Nanobody mutations against an algal PCI domain-containing protein

The target is a PCI domain-containing protein from Trebouxiophyceae, possibly one domain of it.

Target sequence: MADLGPATAGFAQLQAAFSKGDLAACKQLLSRLKLELTKLPALPPVYEPSPNAQQQLTLARQVLELAVFLSIKQGDEVAFERNFAQLRVYYGDARPLLPPSDQEATLTALNLLRLLVQNRIAEFHTELEVVPPAVQAAGEVAQVVELEQWLMEGAYNKVLDARARAASDYYKHFLDQLSSTVREEVASCSERAYNSLSVADAAAMMMLGSEAEVVEFAAEHGWEVSNGRITFKPAADKDAAAAAAALPSLDIINHCLNYAREVERIV

Starting nanobody, with both chains numbered sequentially: QVQLVESGGGLVQPGRSLRLSCAASGYTVSSSVMAWYRQAPGKQRELVASINSGGSTYYADSVKGRFTISRDNGKNTVYLQMNSLKPEDTAVYYCNVGFLGYWGQGTQVTVSS

Folding the sequences together gives this model.
């Protein structure tokens, strides 16, 4: 029977620092707490039986869940991937040994959303395939799946609208990055499809809330704004861009190549 | 500003039916995944049913065939029709909206003879 006292106390300290937003303290406390966890013999891959094995596994899962949330607050992608990889064992192989987690649906949704933001679509589907049906059906995970479908369909207005409705800072973190990517794609499509748009139409299409935002966005893209209209790239540049875009399968070719590379990495 | 109000709970005998409603204000139910959860005393909250914006539904194994989730966009309301109720269905039922993180206050359902 392992002594959980030090690890339990460490987790309580970490939770308190996390609630206060003291990220430097969280980083130090997490490092020490992970060392305390190495003393617990019931954890993967050892799984040593004992009267308190379930409590050891539950505590370790709780620590890893908080570590993933902390990684988001820190903006630390390497830490996110590392901590979620460890946490995945507790949602998979170790699942029969544990009670259900209140955080599993949220963290699964955040990981899937992260993969969308990084344009790792093959991994998105691979990860989704191993998620239990009950977790897939949870509102948060199901919403991320709908988001992916909208991206693949080109329904960008729905994707941008989802960001506006998010309440959680964790989802806002990733949805802001995704919205920026989607807005750039809408901008690229607009350059190819139009010579000009009214400022109002451009604001609606790119879901920008003010004239100042539209002017700033236009300046970033080299577009001219005059007489309440945005004029896209000069005609010669547009003709060259249209010809390049008319090469009709570049995005499809890139998607196919990315998929093939992901399959080879698995093998 | 966004508010979810559950109603329709009560005390019923086993084998009877109830219909729960989740009325939304400040939010359009057709644009998100809507879900019903339940929490029995001393237990964790569990997913009961969900419906996505396209109308596809999911049911927990314990309620499949007995419960039906539906949406009325005109009334901005999501329903849970609960048939053939069992004592094991006794819980507080909560409505939830996808990314928004909003939960209703819950409605008590008690199934006992």
């Amino acid at each position: 029977m392992a002594d959980l006292g030090p690890a339990t106390a460490g987790f309580a300290q970490l939770q308190a620092a996390f609630s206060k937003g003291d990220l430097a303290a969280c980083k130090q406390l997490l490092s020490r707490l992970k060392l305390e966890l190495t003393k617990l013999p019931a954890l993967p891959p050892v799984y040593e039986p004992s009267p308190n094995a379930q409590q050891q596994l539950t505590l370790a899962r709780q620590v890893l869940e908080l570590a993933v949330f902390l990684s988001i607050k820190q903006g630390d992608e390497v830490a996110f991937e590392r901590n979620f990889a460890q946490l995945r064992v507790y949602y998979g192989d170790a699942r029969p040994l544990l009670p259900p987690s209140d955080q599993e649906a949220t963290l699964t949704a955040l990981n899937l959303l992260r993969l969308l933001v990084q344009n790792r679509i093959a991994e998105f589907h691979t990860e989704l395939e191993v998620v239990p049906p009950a977790v897939q059906a949870a509102g948060e995970v199901a919403q991320v799946v709908e988001l992916e479908q909208w991206l693949m369909e080109g329904a960008y207005n729905k994707v941008l609208d989802a960001r506006a409705r998010a309440a959680s800072d964790y989802y806002k973190h990733f949805l802001d990055q995704l919205s920026s990517t989607v807005r750039e794609e809408v901008a690229s499509c607009s350059e190819r499809a139009y010579n000009s748009l009214s400022v109002a139409d451009a604001a609606a299409m790119m879901m920008l809330g003010s004239e100042a935002e539209v002017v700033e966005f236009a300046a970033e893209h080299g577009w001219e704004v005059s007489n309440g209209r945005i004029t896209f790239k000069p005609a010669a540049d547009k003709d060259a861009a249209a010809a390049a875009a008319a090469l009709p399968s570049l995005d499809i070719i890139n998607h196919c190549l990315n998929y093939a590379r992901e399959v080879e990495r698995i093998v | 500003q966004v508010q979810l109000v559950e109603s329709g709970g009560g005390l019923v005998q086993p084998g009877r039916s109830l219909r729960l409603s989740c009325a939304a204000s400040g939010y359009t139910v057709s644009s998100s995944v809507m879900a019903w959860y339940r929490q029995a005393p001393g237990k964790q909250r569990e997913l009961v049913a969900s419906i996505n914006s396209g109308g596809s539904t999911y049911y927990a194994d314990s309620v499949k065939g007995r419960f039906t989730i539906s949406r009325d966009n005109g009334k901005n309301t999501v329903y849970l029709q609960m048939n053939s109720l069992k004592p094991e269905d006794t819980a507080v039922y909560y409505c939830n909206v996808g990314f928004l993180g909003y939960w209703g206050q819950g409605t008590q359902v008690t199934v006992s003879s």

Both the structures and the outcomes below are computed, from a model that scores predicted interfaces, and none of them was measured.

Trial 1 was Y to W at position 102, in CDR3 of the nanobody. The mutation was inferior by the score, so the starting design stayed the current lead. Y102 had made only slight contact with the target's A167, a loop residue. The model gave no reliable placement for W102, so its contacts cannot be read. Tryptophan is larger than tyrosine, and the extra bulk may have been hard to fit at a spot that offered little to hold it.

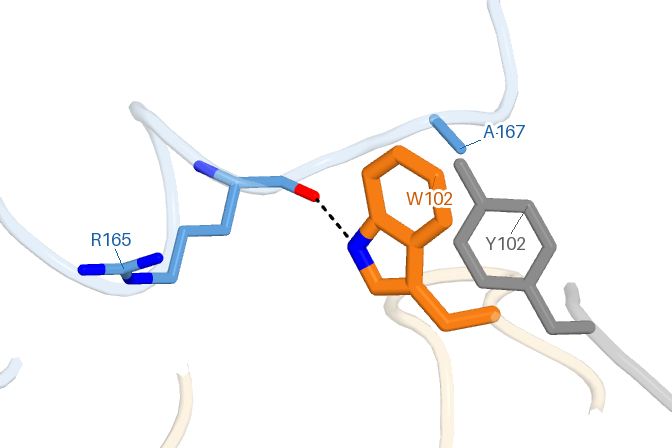
Y102W in CDR3, with the old side chain in gray, the new one in orange and the target's R165 and A167 in blue. Here and below, any dashes link polar atoms that lie close in one sampled model; the discussion ignores those that don't recur across predictions.

Trial 2 was V to P at position 33, in CDR1. It was predicted to diminish binding, and the current lead was unchanged. V33 had sat against the target's helix residues G139, A142 and Q143, while its own backbone hydrogen-bonded to Q143. The variant's pose was too uncertain to show which of these survived. Proline is a rigid residue, so it may have disturbed the local backbone on which that hydrogen bond depended.

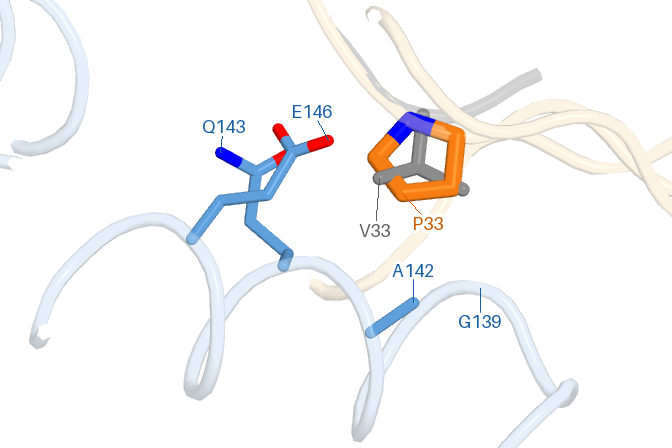
V33P in CDR1, shown with the target's G139, A142, Q143 and E146.

Trial 3 was S to H at position 53, in CDR2. Predicted affinity fell, and S53 was kept. This serine had bonded to the target's E146 twice, once through its backbone and once through its side chain. With histidine, the model did not commit to a binding pose. One likely reason is size: serine is small and polar, and the much larger histidine ring may not fit so close to E146.

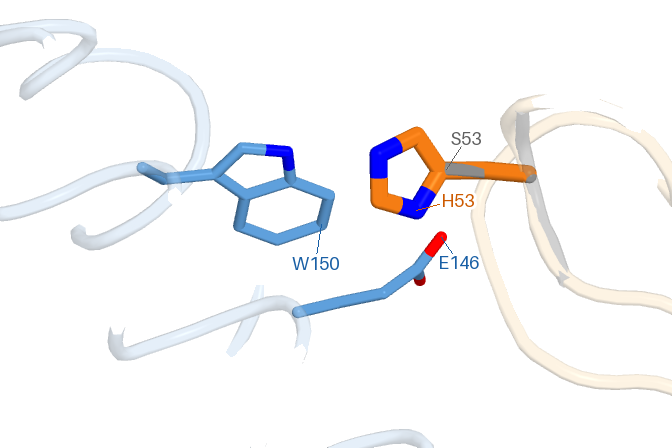
S53H in CDR2, laid onto the pose of the earlier design, with the target's E146 and W150.

Trial 4 was G to R at position 54, also in CDR2. The mutation was predicted to be advantageous, and the design carrying R54 became the current lead. G54, which has no side chain, had come only lightly into contact with the target's E146. R54 formed a salt bridge with E153, further along the target's helical surface. The gain probably came from this pairing of a positive side chain with a negative one.

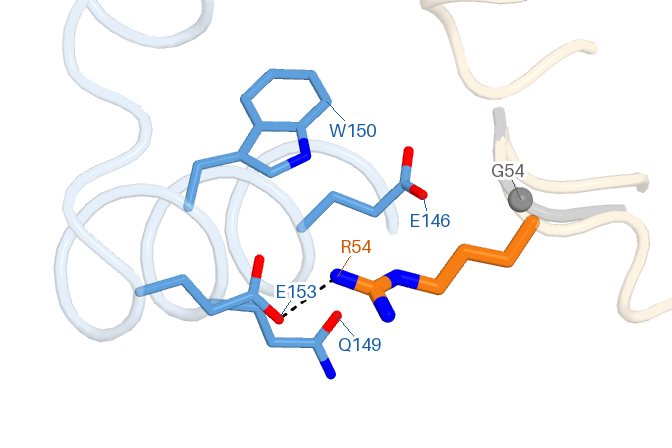
G54R in CDR2, shown with the target's E146, Q149, W150 and E153.

Trial 5 was R to S at the same position, 54. It was inferior by the score, and R54 stayed in the current lead. The salt bridge to the target's E153 was gone, and S54 was left with a marginal contact to E146, much as G54 had been. Serine is polar but short and uncharged, which suggests that a small polar group is no substitute here for arginine's charge and length.

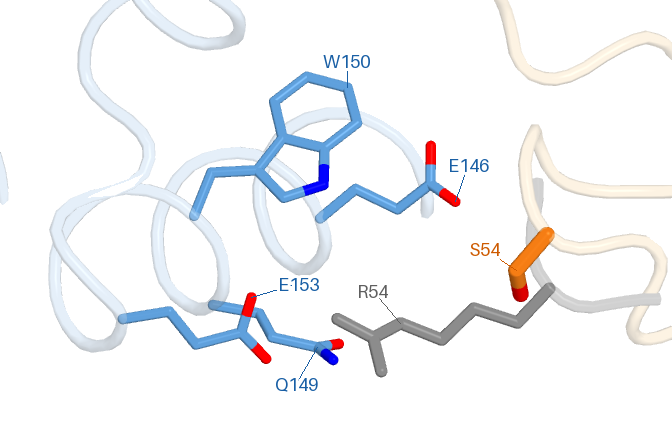
R54S in CDR2, shown with the target's E146, Q149, W150 and E153.

Trial 6 was Y to G at position 58, at the end of CDR2. It was predicted to be strongly damaging, and Y58 remained. The tyrosine ring had lain against two small apolar helix residues of the target, A134 and A137. Glycine has no side chain to cover them, and the model found no dependable pose for the variant. The loss of that aromatic surface is the likeliest reason for the large drop.

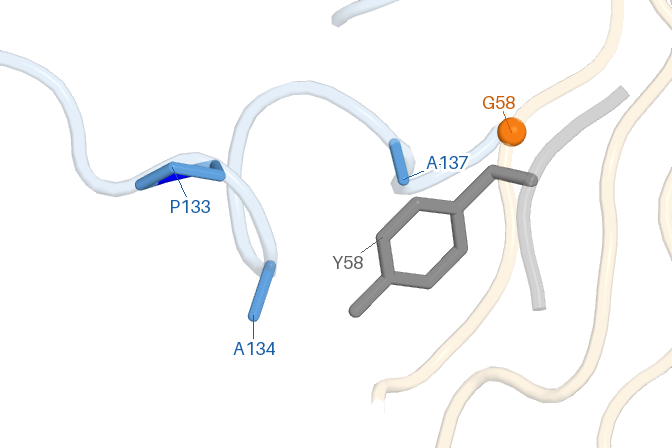
Y58G in CDR2, shown with the target's P133, A134 and A137.

Trial 7 was G to L at position 98, in CDR3. Predicted affinity fell sharply, and the current lead kept its glycine. G98 had only grazed the target's G139, E140 and Q143, so few contacts were at stake. L98 could not be placed with confidence. Since glycine already lay close to the target's surface, a plausible explanation is that there was no room for a bulky side chain.

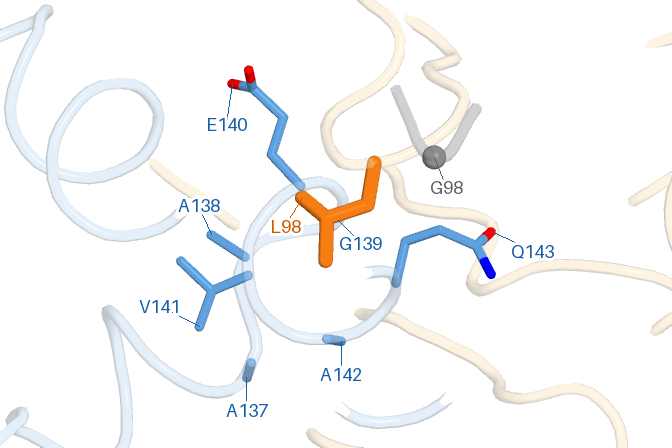
G98L in CDR3, laid onto the pose of the earlier design, with the target's A137, A138, G139, E140, V141, A142 and Q143.

Trial 8 was F to Y at position 99, in CDR3. By the score it was far inferior, and F99 was retained. The phenylalanine had been surrounded by the target's Q143, V144, L147, Y171 and L175, a largely apolar setting. Tyrosine keeps the ring and adds a hydroxyl, yet the model lost confidence in how the variant would bind. The added polar group may be poorly suited to such greasy surroundings.

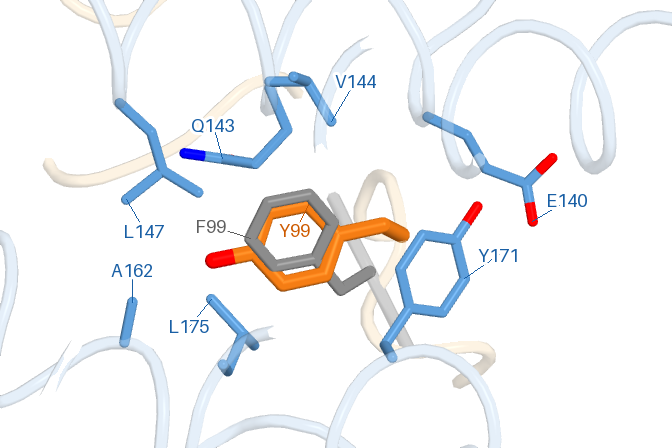
F99Y in CDR3, shown with the target's E140, Q143, V144, L147, A162, Y171 and L175.

Trial 9 was V to H at position 33, in CDR1. The mutation was predicted to be severely damaging, and V33 stayed. In the current lead, this valine touched the target's G139, A142, Q143 and E146, and its backbone hydrogen-bonded to Q143. No trustworthy pose emerged for H33. Histidine is larger and more polar than valine, which probably makes it a poor match for a site lined partly by G139 and A142.

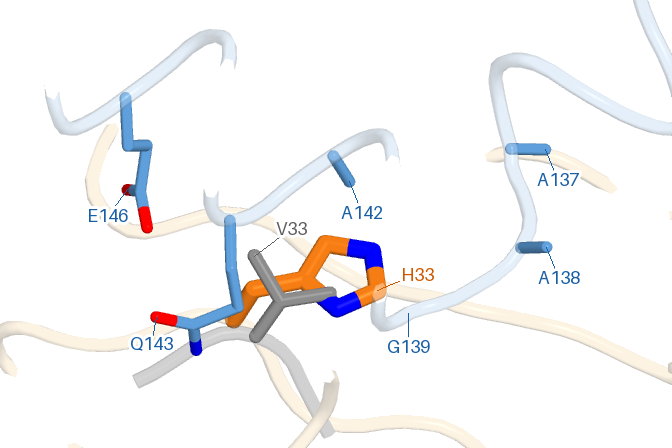
V33H in CDR1, shown with the target's A137, A138, G139, A142, Q143 and E146.

Trial 10 was N to L at position 52, in CDR2. It was predicted to diminish binding by a wide margin, and N52 was kept. The asparagine had rested against the target's E146, with no hydrogen bond between them in the model. Leucine is similar in size but apolar, and its placement was left unresolved. A greasy side chain beside a charged glutamate is a likely mismatch.

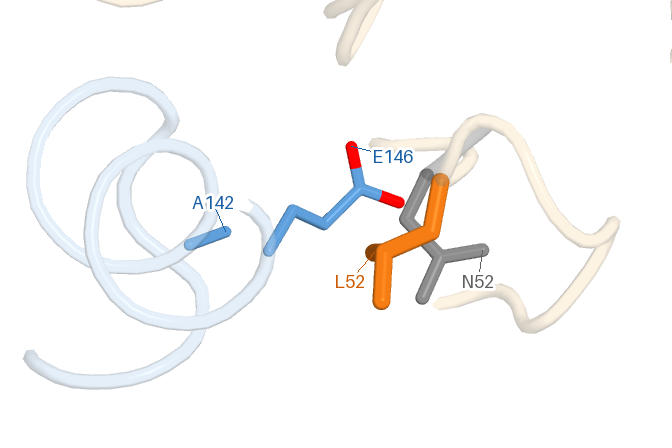
N52L in CDR2, shown with the target's A142 and E146.

Trial 11 was S to Y at position 32, in CDR1. Predicted affinity rose by a large margin, and the design with Y32 became the current lead. S32 had made only faint contact with the target's Q143 and E146. Y32 lay against Q143 and A162, and its side chain hydrogen-bonded to D161 and to the backbone of A162. Elsewhere, the backbone of G26 gained a hydrogen bond to R165, while V33 lost its contact with E146 and Y37 its hydrogen bond to the backbone of G139. The gains seem to have outweighed the losses, probably because tyrosine offers both an aromatic face and a polar hydroxyl.

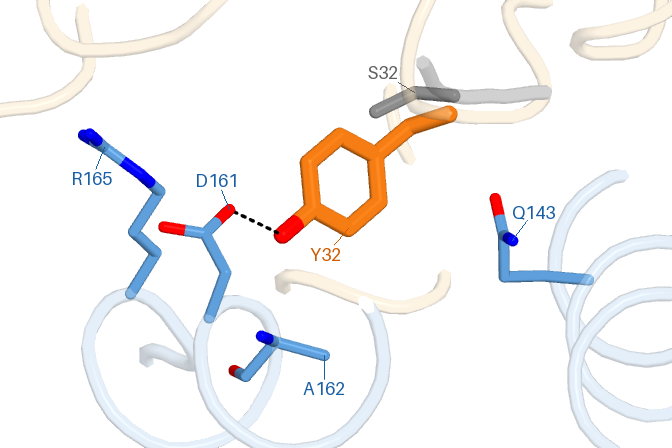
S32Y in CDR1, shown with the target's Q143, D161, A162 and R165.

Trial 12 was F to V at position 99, in CDR3. It was far inferior by the score, and the current lead kept F99. The valine still reached the target's Q143 and Y171 but lost V144 and L175. Two contacts appeared elsewhere, V33 against E146 and a side-chain hydrogen bond from Q44 to D102, without rescuing the design. Valine is apolar but small and not aromatic, so it probably fills too little of the space that phenylalanine occupied.

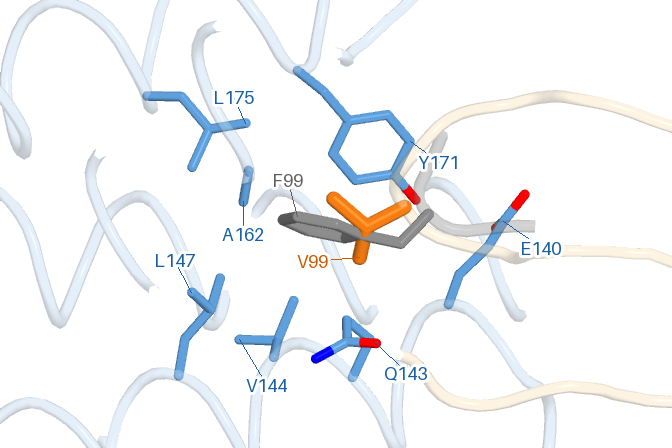
F99V in CDR3, shown with the target's E140, Q143, V144, L147, A162, Y171 and L175.

Trial 13 was Y to P at position 27, in CDR1. The mutation was predicted to boost binding, and the design with P27 became the current lead. Y27 had lain against the target's R165, and P27 hardly met it. The backbone hydrogen bond to R165 passed from G26 to T28, so one was lost and one gained. These contacts do not explain why the variant scored better.

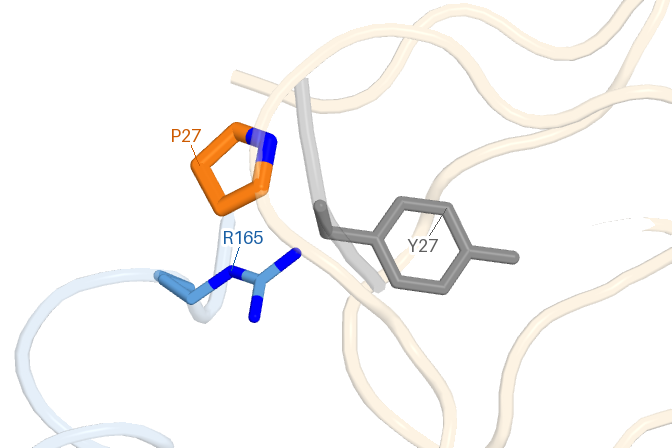
Y27P in CDR1, shown with the target's R165.

Trial 14 was Y to G at position 102, in CDR3. It was predicted to be tolerated, with no real change in the score, and the current lead kept Y102. Neither the tyrosine nor the glycine held a steady contact with the target. That fits the flat result: removing a side chain that was doing little at the interface should cost little.

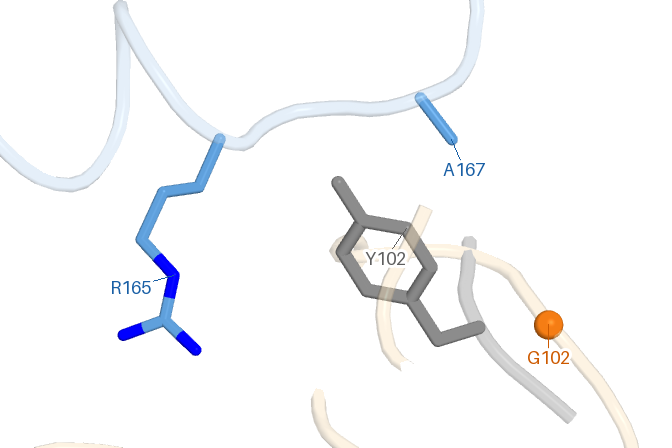
Y102G in CDR3, shown with the target's R165 and A167.

The best design overall was therefore the one from trial 13, carrying Y27P, S32Y and G54R. It was predicted to bind far better than the starting nanobody.

Final nanobody: QVQLVESGGGLVQPGRSLRLSCAASGPTVSSYVMAWYRQAPGKQRELVASINSRGSTYYADSVKGRFTISRDNGKNTVYLQMNSLKPEDTAVYYCNVGFLGYWGQGTQVTVSS

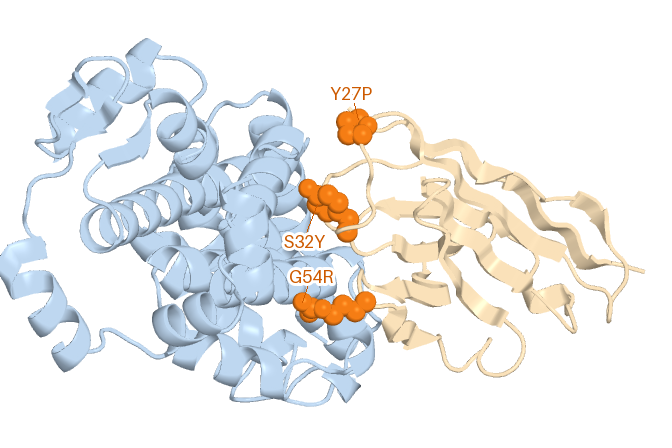
The whole final complex, with the target in pale blue, the binder in pale orange and the side chains that differ from the start as orange spheres.

The predictions favor a binder that matches each part of this mainly helical surface with a different kind of side chain. In CDR3, position 99 wants phenylalanine, set among the target's Q143, A162, Y171 and L175; both a more polar ring and a smaller apolar side chain were heavily penalized. Position 98 is best left as glycine, since leucine scored far worse. Position 102 appears to carry little: glycine was tolerated there, though tryptophan was not.

In CDR1, tyrosine at position 32 suits the patch around Q143, D161 and A162, where it can both pack and hydrogen-bond. Valine at position 33 fits against G139, A142 and Q143, and neither proline nor histidine replaced it. Proline at position 27 was favored over tyrosine, for reasons the contacts leave open.

In CDR2, the target's acidic residues set the terms. Position 54 wants arginine to pair with E153, and serine fell short of it. Near E146, the small polar S53 and the polar N52 were preferred to histidine and leucine respectively. Tyrosine at position 58 covers P133, A134 and A137, and should not be stripped back to glycine. On these predictions, the things to avoid are bulk where the binder already sits close, apolar side chains beside E146, and the loss of the aromatic residues at positions 58 and 99.